The target is a GIY-YIG domain-containing protein; the sequence shown may be one domain of it.

Target, numbered sequentially: MPFFCYIVECSDGTFYTGWTTDPPRREKQHNAGKGARYTSTRRPVKLVYLEEQPDKISALKRELAIKALKREQKKKLIGK

Starting nanobody, also numbered sequentially: QVQLVESGGGLVQAGGSLRLSCGASGTSFKFITWGWYRQASGKQRELVASIVNYTPTFYADSVKGRFTISRDNAKNTVYLQMNSLKPEDTAVYYCKATIFDGDTLKSYWGQGTQVTVSS

Structure prediction before any mutation:
């Protein structure tokens, strides 16, 4: 079962970072208002970044590392 | 249709180096993440290294400091530079690409390349 870290771009242009085992399903959850409080008020959101990690622990550590990046660093990671 | 082809495997003495390549053919994709996996005889396939765009995103503890994943700027090609090789690195190495087409997540695997490290 693959684990993913992802970034969505929110309607206000801000980024939200998470982890999931099913990125397409998670995007739909966010857009249905069933994802996170931050994204529910900034819909629609769009997946802009995806990376695979080998297990949940690695995904959680990587999620925290990505969350700590400044906006310009996140843009570079996304390839904007 | 995405097709992945690995190359660069072979027989090498312990302490030696090899560089694996994975070339991809295919159309534009919304996202792409690349990984090198390996499977030793009798063991489960394990992620060795991964990269998104030009940023490495994972290395297995057993290869940190010895292996480097990278991408060619102008190509759909990913590399694995393997230095200070050990007999424990003997495995079939697989390239994997994970693609999102806007609706469905799909993974593609190469056929694998054998790396054998002799003592």
């Amino acid at each position: 079962m693959p684990f993913f870290c992802y970034i969505v771009e929110c309607s206000d242009g801000t980024f939200y970072t998470g982890w999931t085992t099913d990125p397409p399903r998670r995007e739909k959850q966010h857009n249905a208002g069933k994802g996170a409080r931050y994204t529910s008020t900034r819909r629609p959101v769009k997946l802009v970044y995806l990376e695979e990690q080998p297990d949940k622990i690695s995904a959680l550590k990587r999620e925290l590392a990505i969350k700590a990046l400044k906006r310009e660093q996140k843009k570079k990671l996304i390839g904007k | 249709q995405v097709q992945l082809v690995e190359s660069g495997g072979g027989l090498v003495q312990a302490g030696g180096s090899l560089r694996l390549s994975c070339g991809a053919s295919g159309t534009s994709f919304k996202f792409i993440t690349w990984g090198w996996y390996r499977q030793a005889s009798g063991k489960q396939r394990e992620l060795v290294a991964s990269i998104v765009n030009y940023t490495p995103t994972f290395y297995a503890d057993s290869v940190k400091g010895r292996f480097t994943i990278s991408r060619d700027n102008a190509k759909n090609t990913v590399y694995l530079q393997m230095n200070s090789l050990k007999p424990e690195d003997t495995a079939v190495y697989y390239c994997k690409a994970t693609i999102f087409d806007g609706d469905t997540l799909k993974s593609y695997w190469g056929q694998g390349t054998q790396v054998t490290v002799s003592s």

Every structure and every binding outcome described here is computed, not measured.

## Trial 1: positions 33 and 52

Tried threonine 33 to arginine together with valine 52 to leucine; binding to the target drops sharply, per model. The starting design therefore remains the incumbent, the best design so far. In it, CDR1's Thr33 has only marginal contact with target residues Leu50, Glu51 and Glu52, while CDR2's Val52 sits against Tyr49 and Glu51. The candidate has no reliable modelled placement, so its new contacts cannot be read. Both replacements are larger, and crowding is a plausible reason.

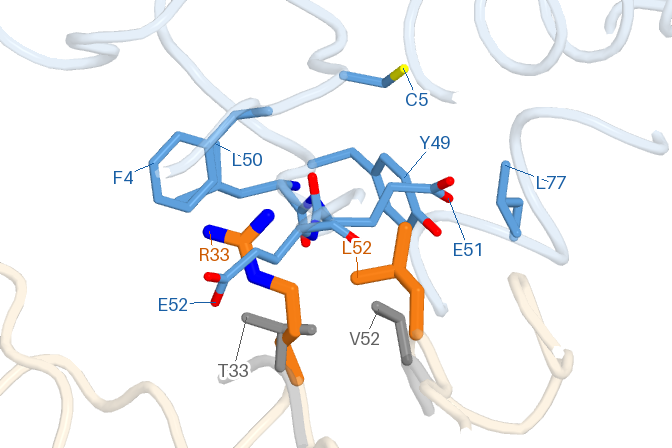
Threonine 33 to arginine and valine 52 to leucine, laid onto the earlier design's pose, with old side chains gray, new ones orange and target residues, including Tyr49, Leu50, Glu51 and Glu52, blue. Here and below, any dashes link polar atoms that lie close in one sampled model; the text counts only contacts that most of the models share.

## Trial 2: positions 33 and 52 again

Carrying threonine 33 to histidine and valine 52 to isoleucine, the binder is, in relation to the incumbent, predicted to be much impaired in binding. Neither mutation is kept. The starting contacts at stake are the same: Thr33 near the target's Leu50, Glu51 and Glu52, and Val52 against its Tyr49 and Glu51. Again the model finds no dependable pose. Isoleucine adds little bulk to valine and histidine rather more to threonine, so tight space may be the problem, though the two effects cannot be separated.

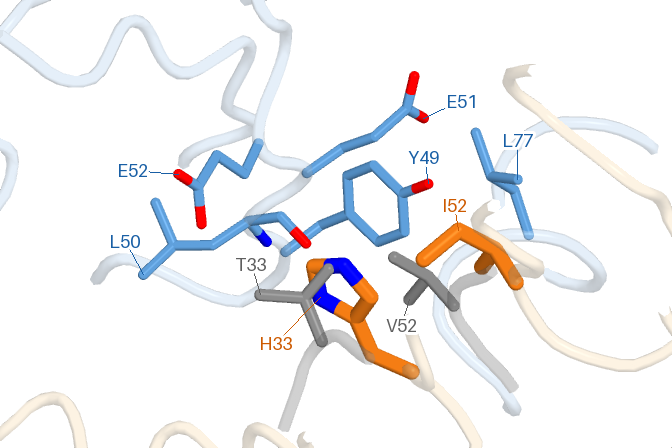
Threonine 33 to histidine and valine 52 to isoleucine, near target residues Tyr49, Leu50, Glu51 and Glu52.

## Trial 3: positions 100 and 105

Given phenylalanine 100 to leucine and leucine 105 to glutamine, the model would expect binding that is greatly diminished. The incumbent stays as it is. Both residues belong to CDR3: Phe100 lies against the target's Pro24 and Leu47, and Leu105 against its Phe4, Pro23 and Pro24. The candidate's contacts are not resolved with any confidence. A likely reason is that leucine gives up an aromatic ring while glutamine brings a polar amide to a greasy patch.

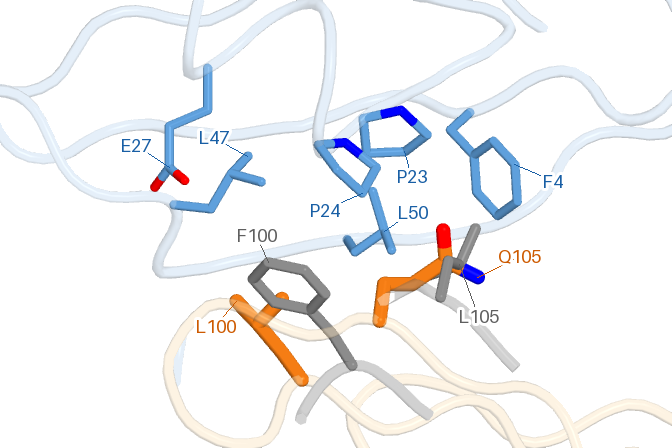
Phenylalanine 100 to leucine and leucine 105 to glutamine, near target residues Phe4, Pro23, Pro24 and Leu47.

## Trial 4: positions 55 and 103

Once threonine 55 to aspartate and aspartate 103 to glutamate are introduced, the predicted interaction between this binder and the target persists about unaltered. With no gain, the incumbent is retained. In CDR2, Thr55 rests on the target's Leu77, and Asp55 keeps only a faint touch there. In CDR3, Asp103 grazes Pro24 and Lys28; Glu103 keeps just the first. Phe100 meanwhile picks up Leu50. The altered contacts are mostly slight, and glutamate preserves the charge at 103, which may be why little changes.

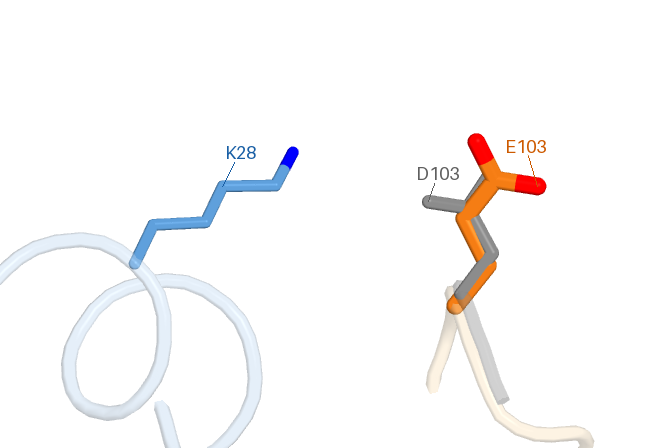
Aspartate 103 to glutamate, with target residue Lys28.

## Trial 5: positions 55 and 57

Introducing threonine 55 to glycine and threonine 57 to alanine into the binder greatly lowers its predicted affinity for the target. Both mutations are dropped. In the incumbent, these CDR2 residues touch the target's Leu77 and Glu51 respectively, and the backbone of Thr57 also hydrogen-bonds to Gln53. Alanine does not remove that backbone, but the candidate has no trustworthy pose to show whether the bond survives. The inferred cost is lost side-chain surface at one or both positions.

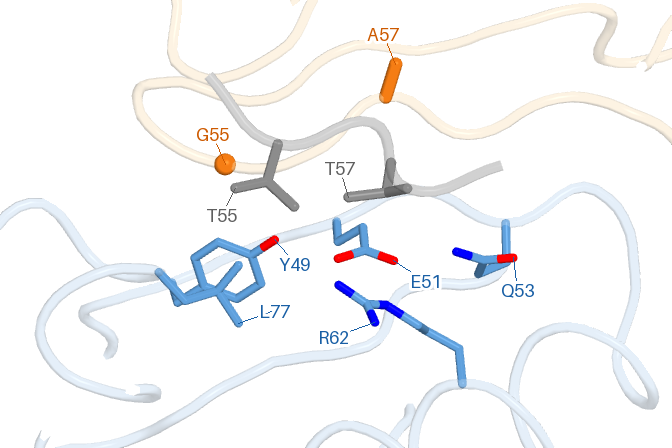
Threonine 55 to glycine and threonine 57 to alanine, near target residues Glu51, Gln53 and Leu77.

## Trial 6: position 58

Tried phenylalanine 58 to valine; binding to the target drops, per model. The loss is plain rather than large, and phenylalanine stays in the incumbent. Phe58, in CDR2, covers the target's Gln53 and Pro54. Valine is smaller and has no ring, so it offers less surface to that pair. Whether this causes the drop is uncertain, because the model does not place the candidate reliably.

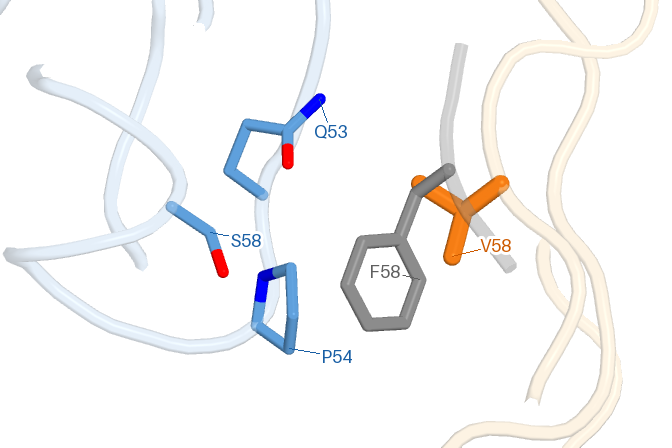
Phenylalanine 58 to valine, near target residues Gln53, Pro54 and Ser58.

## Trial 7: position 31

Carrying phenylalanine 31 to isoleucine, the binder is, in relation to the incumbent, predicted to be strongly impaired in binding. The mutation is not retained. Phe31, in CDR1, lies along four consecutive target residues, Leu47, Val48, Tyr49 and Leu50. Isoleucine is also hydrophobic, so greasiness alone does not seem sufficient. The likelier loss is the broad aromatic face, although no confident new pose confirms it.

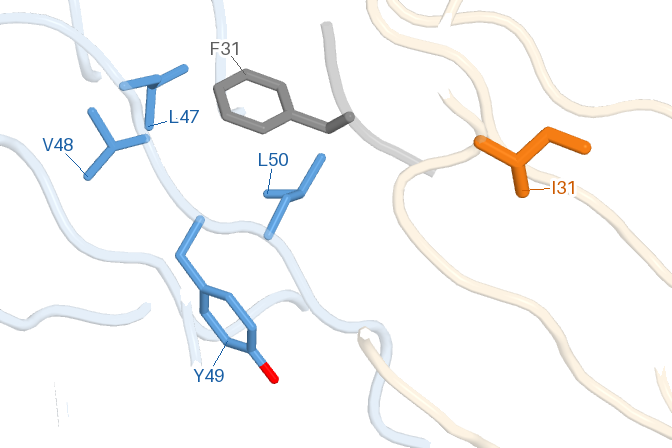
Phenylalanine 31 to isoleucine, laid onto the earlier design's pose, near target residues Leu47, Val48, Tyr49 and Leu50.

## Trial 8: positions 57 and 58

Given threonine 57 to arginine and phenylalanine 58 to leucine, the model would expect binding that is diminished. The incumbent keeps both original residues. Thr57 contacts the target's Glu51 and makes its backbone hydrogen bond to Gln53; Phe58 covers Gln53 and Pro54. An arginine near Glu51 might look attractive on charge, but the pair does not pay off in the prediction. With no firm pose and two simultaneous changes, the contacts do not say which mutation is responsible.

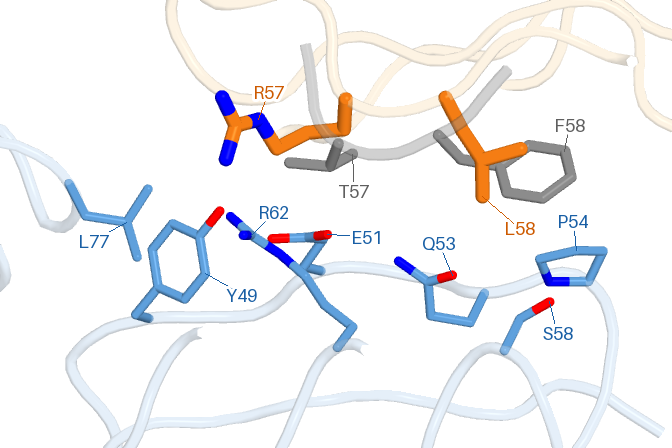
Threonine 57 to arginine and phenylalanine 58 to leucine, near target residues Glu51, Gln53 and Pro54.

## Trial 9: positions 30 and 105

Once lysine 30 to asparagine and leucine 105 to tyrosine are introduced, the interaction between this binder and the target weakens greatly, according to the model. Neither is carried forward. Lys30, in CDR1, only brushes the target's Lys46, whereas CDR3's Leu105 is set among Phe4, Pro23 and Pro24. The new contacts are unresolved. Tyrosine's extra bulk and hydroxyl may suit that greasy site poorly, but asparagine 30 cannot be excluded as a contributor.

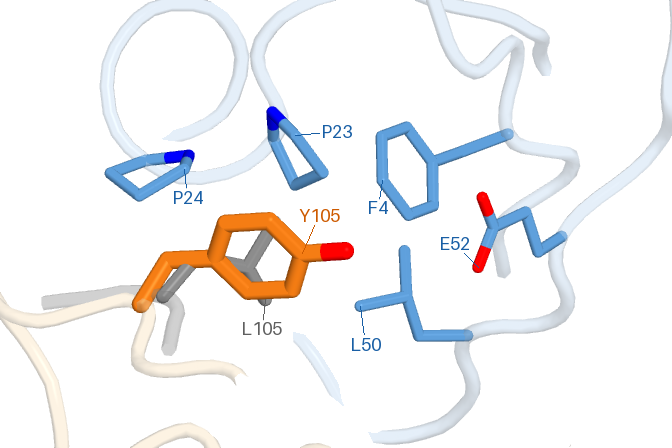
Leucine 105 to tyrosine, near target residues Phe4, Pro23 and Pro24.

## Trial 10: positions 58 and 98

Introducing phenylalanine 58 to alanine and threonine 98 to asparagine into the binder raises its predicted affinity for the target. Both mutations enter the incumbent. Ala58 keeps contact with the target's Gln53 but gives up Pro54. In CDR3, Asn98 preserves Thr98's contact with Phe4 and hydrogen bond to Glu52. Elsewhere, Thr33 settles on Leu50, Tyr37 and Leu47 of the binder both gain contact with Glu52, and Phe100 leaves Pro24. Valine 58 was predicted to be worse on its own, so shrinking this side chain is not a sufficient explanation, and the pair's effects remain unseparated.

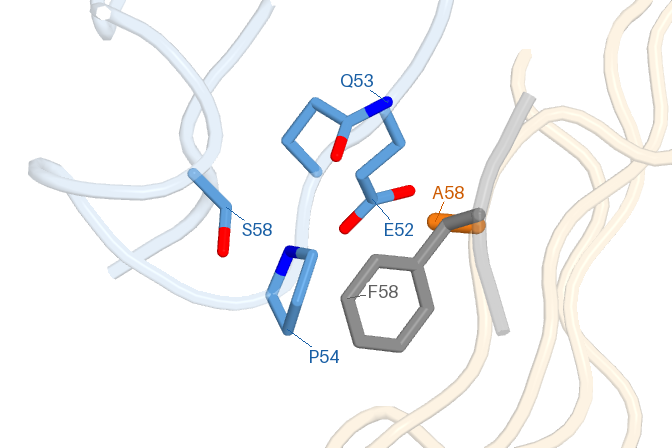
Phenylalanine 58 to alanine, near target residues Glu52, Gln53, Pro54 and Ser58.

## Trial 11: position 54

Tried tyrosine 54 to threonine; binding to the target rises, per model. The incumbent now carries Thr54 along with Ala58 and Asn98. This CDR2 position has no steady target contact either before or after the change. The gain is therefore not explained by the contacts, and the mutation offers no direct chemical lesson about the target.

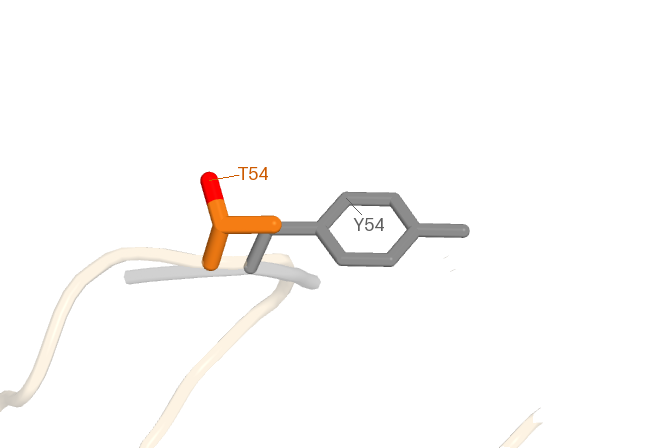
Tyrosine 54 to threonine, with no target residue close enough to be drawn.

## Trial 12: positions 58 and 103

Carrying alanine 58 to leucine and aspartate 103 to glutamate, the binder is, in relation to the incumbent, predicted to be impaired in binding. Alanine and aspartate stay. Leu58 trades the target's Gln53 for Pro54, while Glu103, like Asp103, only skims Pro24. Phe100 gains Leu50, but Tyr37 loses packing on Glu52, and the binder's Leu47 loses Glu52 and Gln53. Leucine's added bulk may disturb these framework contacts, though the paired mutation leaves some doubt.

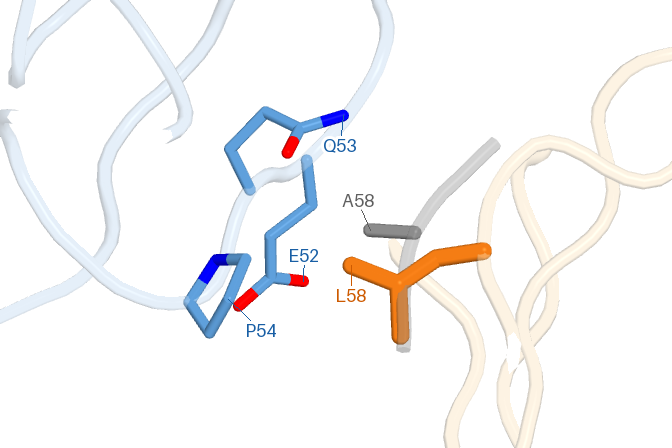
Alanine 58 to leucine, near target residues Glu52, Gln53 and Pro54.

## Trial 13: positions 56 and 106

Given proline 56 to tyrosine and lysine 106 to asparagine, the model would expect binding that is greatly diminished. The incumbent is unchanged. Pro56, in CDR2, has no steady target contact, and Tyr56 reaches Glu51 and Arg62. CDR3's position 106 stays away from the target throughout. Yet the whole pose shifts: Phe31 loses Leu47, Thr33 loses Leu50 and Thr57 loses Glu51. The new tyrosine contacts probably do not repay those losses.

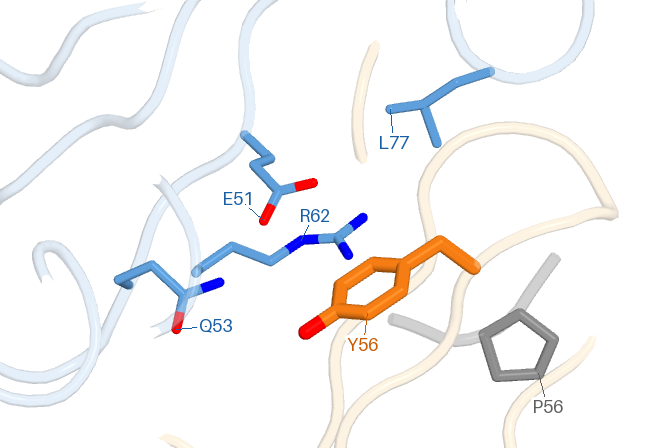
Proline 56 to tyrosine, with the old binder laid onto the new pose, near target residues Glu51, Gln53, Arg62 and Leu77.

## Trial 14: positions 33 and 53

Once threonine 33 to isoleucine and asparagine 53 to tyrosine are introduced, the interaction between this binder and the target weakens greatly in the prediction. Both are left out. Ile33 touches the target's Phe4, Leu50 and Glu51, more than Thr33's Leu50 alone. In CDR2, Asn53 only skims Leu77, while Tyr53's side chain hydrogen-bonds to the backbone of Ile78. Phe31, however, loses Leu47. Added bulk may push CDR1 out of place, but the contacts do not settle which mutation matters.

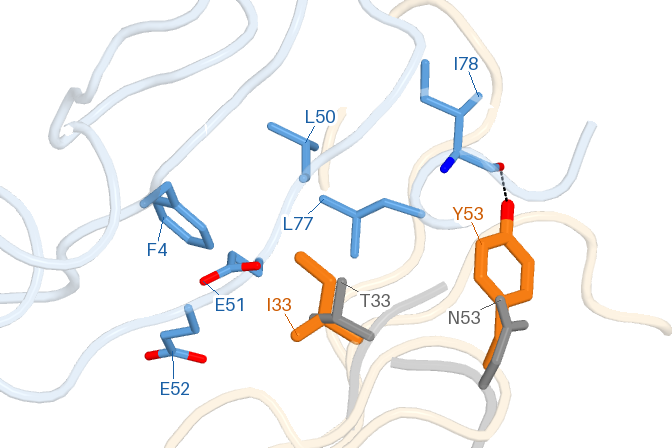
Threonine 33 to isoleucine and asparagine 53 to tyrosine, near target residues Phe4, Leu50, Glu51 and Ile78.

## Trial 15: position 56 alone

Introducing proline 56 to tyrosine into the binder greatly lowers its predicted affinity for the target. Proline stays in the incumbent. Tyr56 now contacts the target's Glu51 and Arg62 and hydrogen-bonds to Gln53, but the pose shifts again, with the same losses at Phe31, Thr33 and Thr57. The binder's Asp61 also comes near the target's Asp55, an unfavorable pairing of like charges. Tyrosine 56 is thus enough for a large predicted drop in this background, without any change at 106.

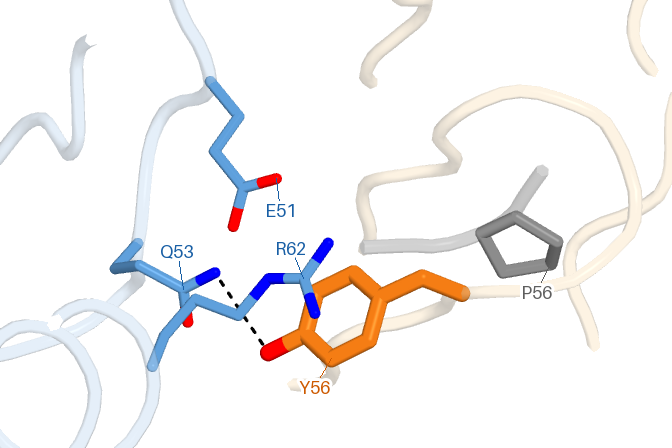
Proline 56 to tyrosine, near target residues Glu51, Gln53 and Arg62.

## Trial 16: positions 52 and 56

Tried valine 52 to serine with proline 56 to tyrosine; binding to the target rises strongly, per model. Both mutations join the incumbent. Ser52 keeps Val52's contacts with the target's Tyr49 and Glu51 and adds a hydrogen bond to Tyr49. Tyr56 again meets Glu51 and Arg62. Asn53 gains packing on Tyr49, a side-chain hydrogen bond to the backbone of Val48 and a backbone-to-backbone one with Leu50. Tyr37 loses packing on Glu52, and Thr57 loses its contacts with Glu51 and Gln53. Since tyrosine 56 alone was predicted to hurt, its value appears to depend on serine 52, whose small polar side chain may suit this spot.

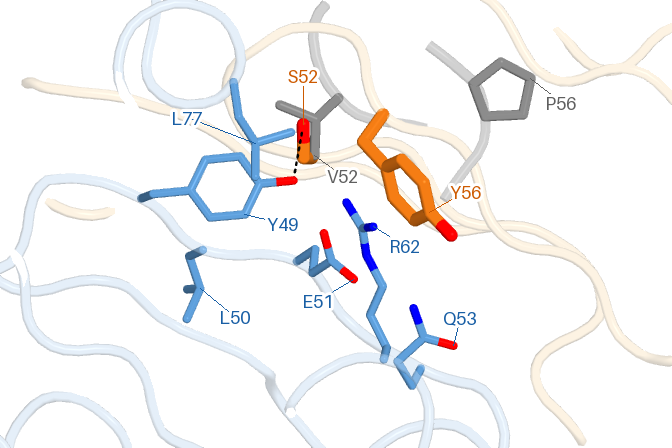
Valine 52 to serine and proline 56 to tyrosine, near target residues Tyr49, Leu50, Glu51 and Arg62.

## Trial 17: positions 103 and 104

Carrying aspartate 103 to glycine and threonine 104 to isoleucine, the binder is, in relation to the incumbent, predicted to be improved in binding. Both CDR3 mutations are adopted. Their direct contacts stay slight: Gly103 lies near the target's Pro24 and Glu27, and Ile104 near Pro24. Elsewhere Phe31 gains Tyr49, Tyr56 gains Leu77 and Phe100 regains Pro24, while Leu105 loses Leu50. Removing a negative charge near Glu27 may help, but the two mutations are not separated.

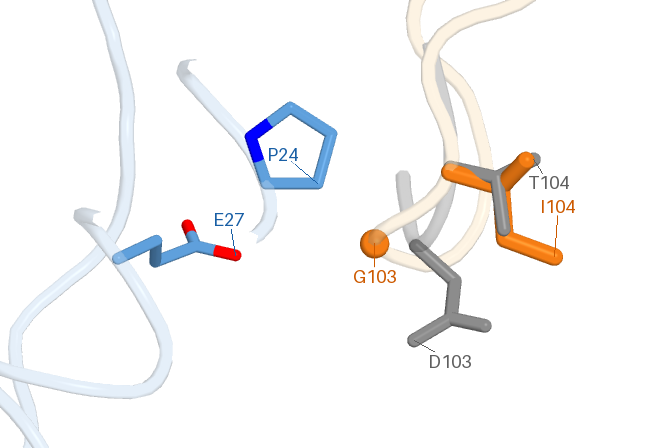
Aspartate 103 to glycine and threonine 104 to isoleucine, near target residues Pro24 and Glu27.

## Trial 18: position 96

Given lysine 96 to tyrosine, the model would expect binding that is greatly diminished. Lysine stays in the incumbent. Lys96, in CDR3, forms a salt bridge with the target's Glu52. Tyr96 still packs there and makes a hydrogen bond, but it carries no positive charge to answer the glutamate, which is the probable cost. Ser50 and Asn98 also lose contacts with Glu52, and Tyr56 loses Leu77.

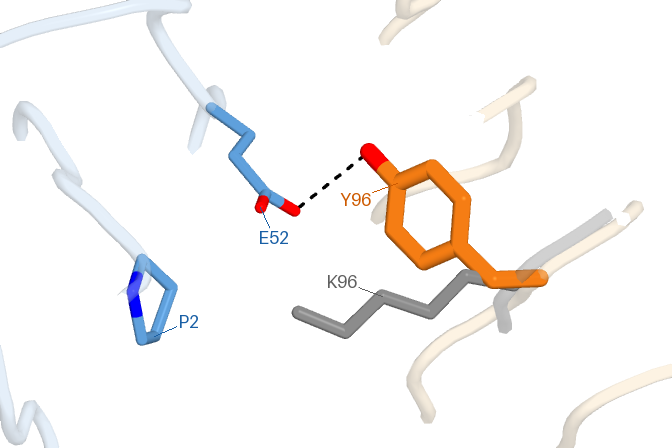
Lysine 96 to tyrosine, near target residues Pro2 and Glu52.

## Trial 19: position 33 alone

Once threonine 33 to aspartate is introduced, the interaction between this binder and the target weakens greatly, per model. The mutation is rejected. Thr33 rests on the target's Leu50; Asp33 instead places a negative charge near Glu52, and repulsion is the likely reason for the drop. Phe31 loses Leu47, Tyr49 and Leu50, a heavy loss beside Thr54's new contact with Leu77.

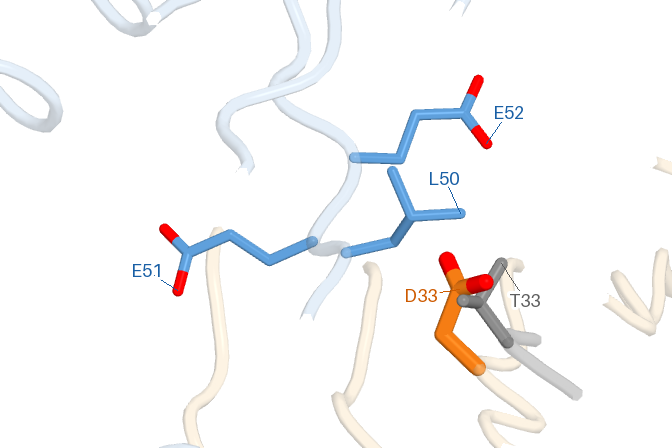
Threonine 33 to aspartate, near target residues Leu50, Glu51 and Glu52.

## The best design

The overall best is the candidate from trial 17, predicted to bind far better than the starting design. It carries Ser52, Thr54, Tyr56, Ala58, Asn98, Gly103 and Ile104.

Best design: QVQLVESGGGLVQAGGSLRLSCGASGTSFKFITWGWYRQASGKQRELVASISNTTYTAYADSVKGRFTISRDNAKNTVYLQMNSLKPEDTAVYYCKANIFDGGILKSYWGQGTQVTVSS

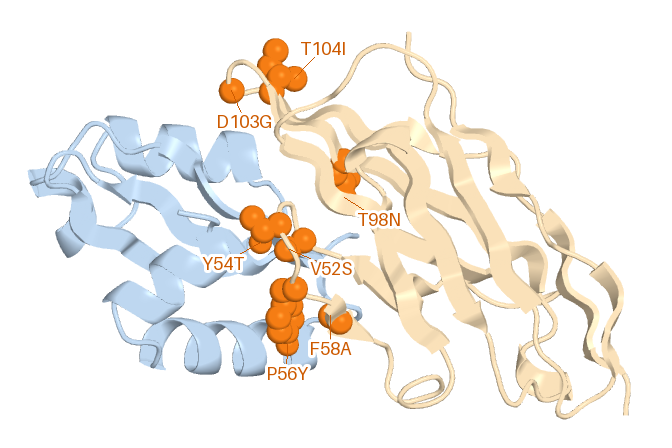
The whole final complex, with the target pale blue, the binder pale orange and the side chains that differ from the start shown as orange spheres.

## What this target wants from a binder

The predictions favor an aromatic residue at 31, lying along target residues Leu47 to Leu50, and a lysine at 96 to pair with Glu52. Each rests on a single-mutation test. Around Glu52, Tyr37, Ser50 and Asn98 add polar contacts in the final model.

Position 33 favors a small, uncharged threonine. Aspartate alone is predicted to be costly, and arginine, histidine and isoleucine each appear in poor candidates, though always with a partner mutation.

In CDR2, the favored combination is serine at 52 with tyrosine at 56, beside Asn53. Tyrosine 56 without serine 52 is best avoided; serine 52 alone is untested. At 58, alanine is favored in the company of asparagine 98, while valine and leucine fare worse, leucine only in paired tests. Threonine 54 is favored for reasons the contacts at that step do not show, even though it touches Leu77 and Ile78 in the final model.

In CDR3, phenylalanine at 100 and leucine at 105 suit the greasy patch of Phe4, Pro23, Pro24 and Leu47. Their replacements did poorly, but never in isolation. Glycine 103 and isoleucine 104 are favored as a pair.

The broader caution is to avoid negative charge near Glu52, and not to judge a mutation by its own new contacts: tyrosine 56 gained several and was still predicted to fail until serine 52 came with it.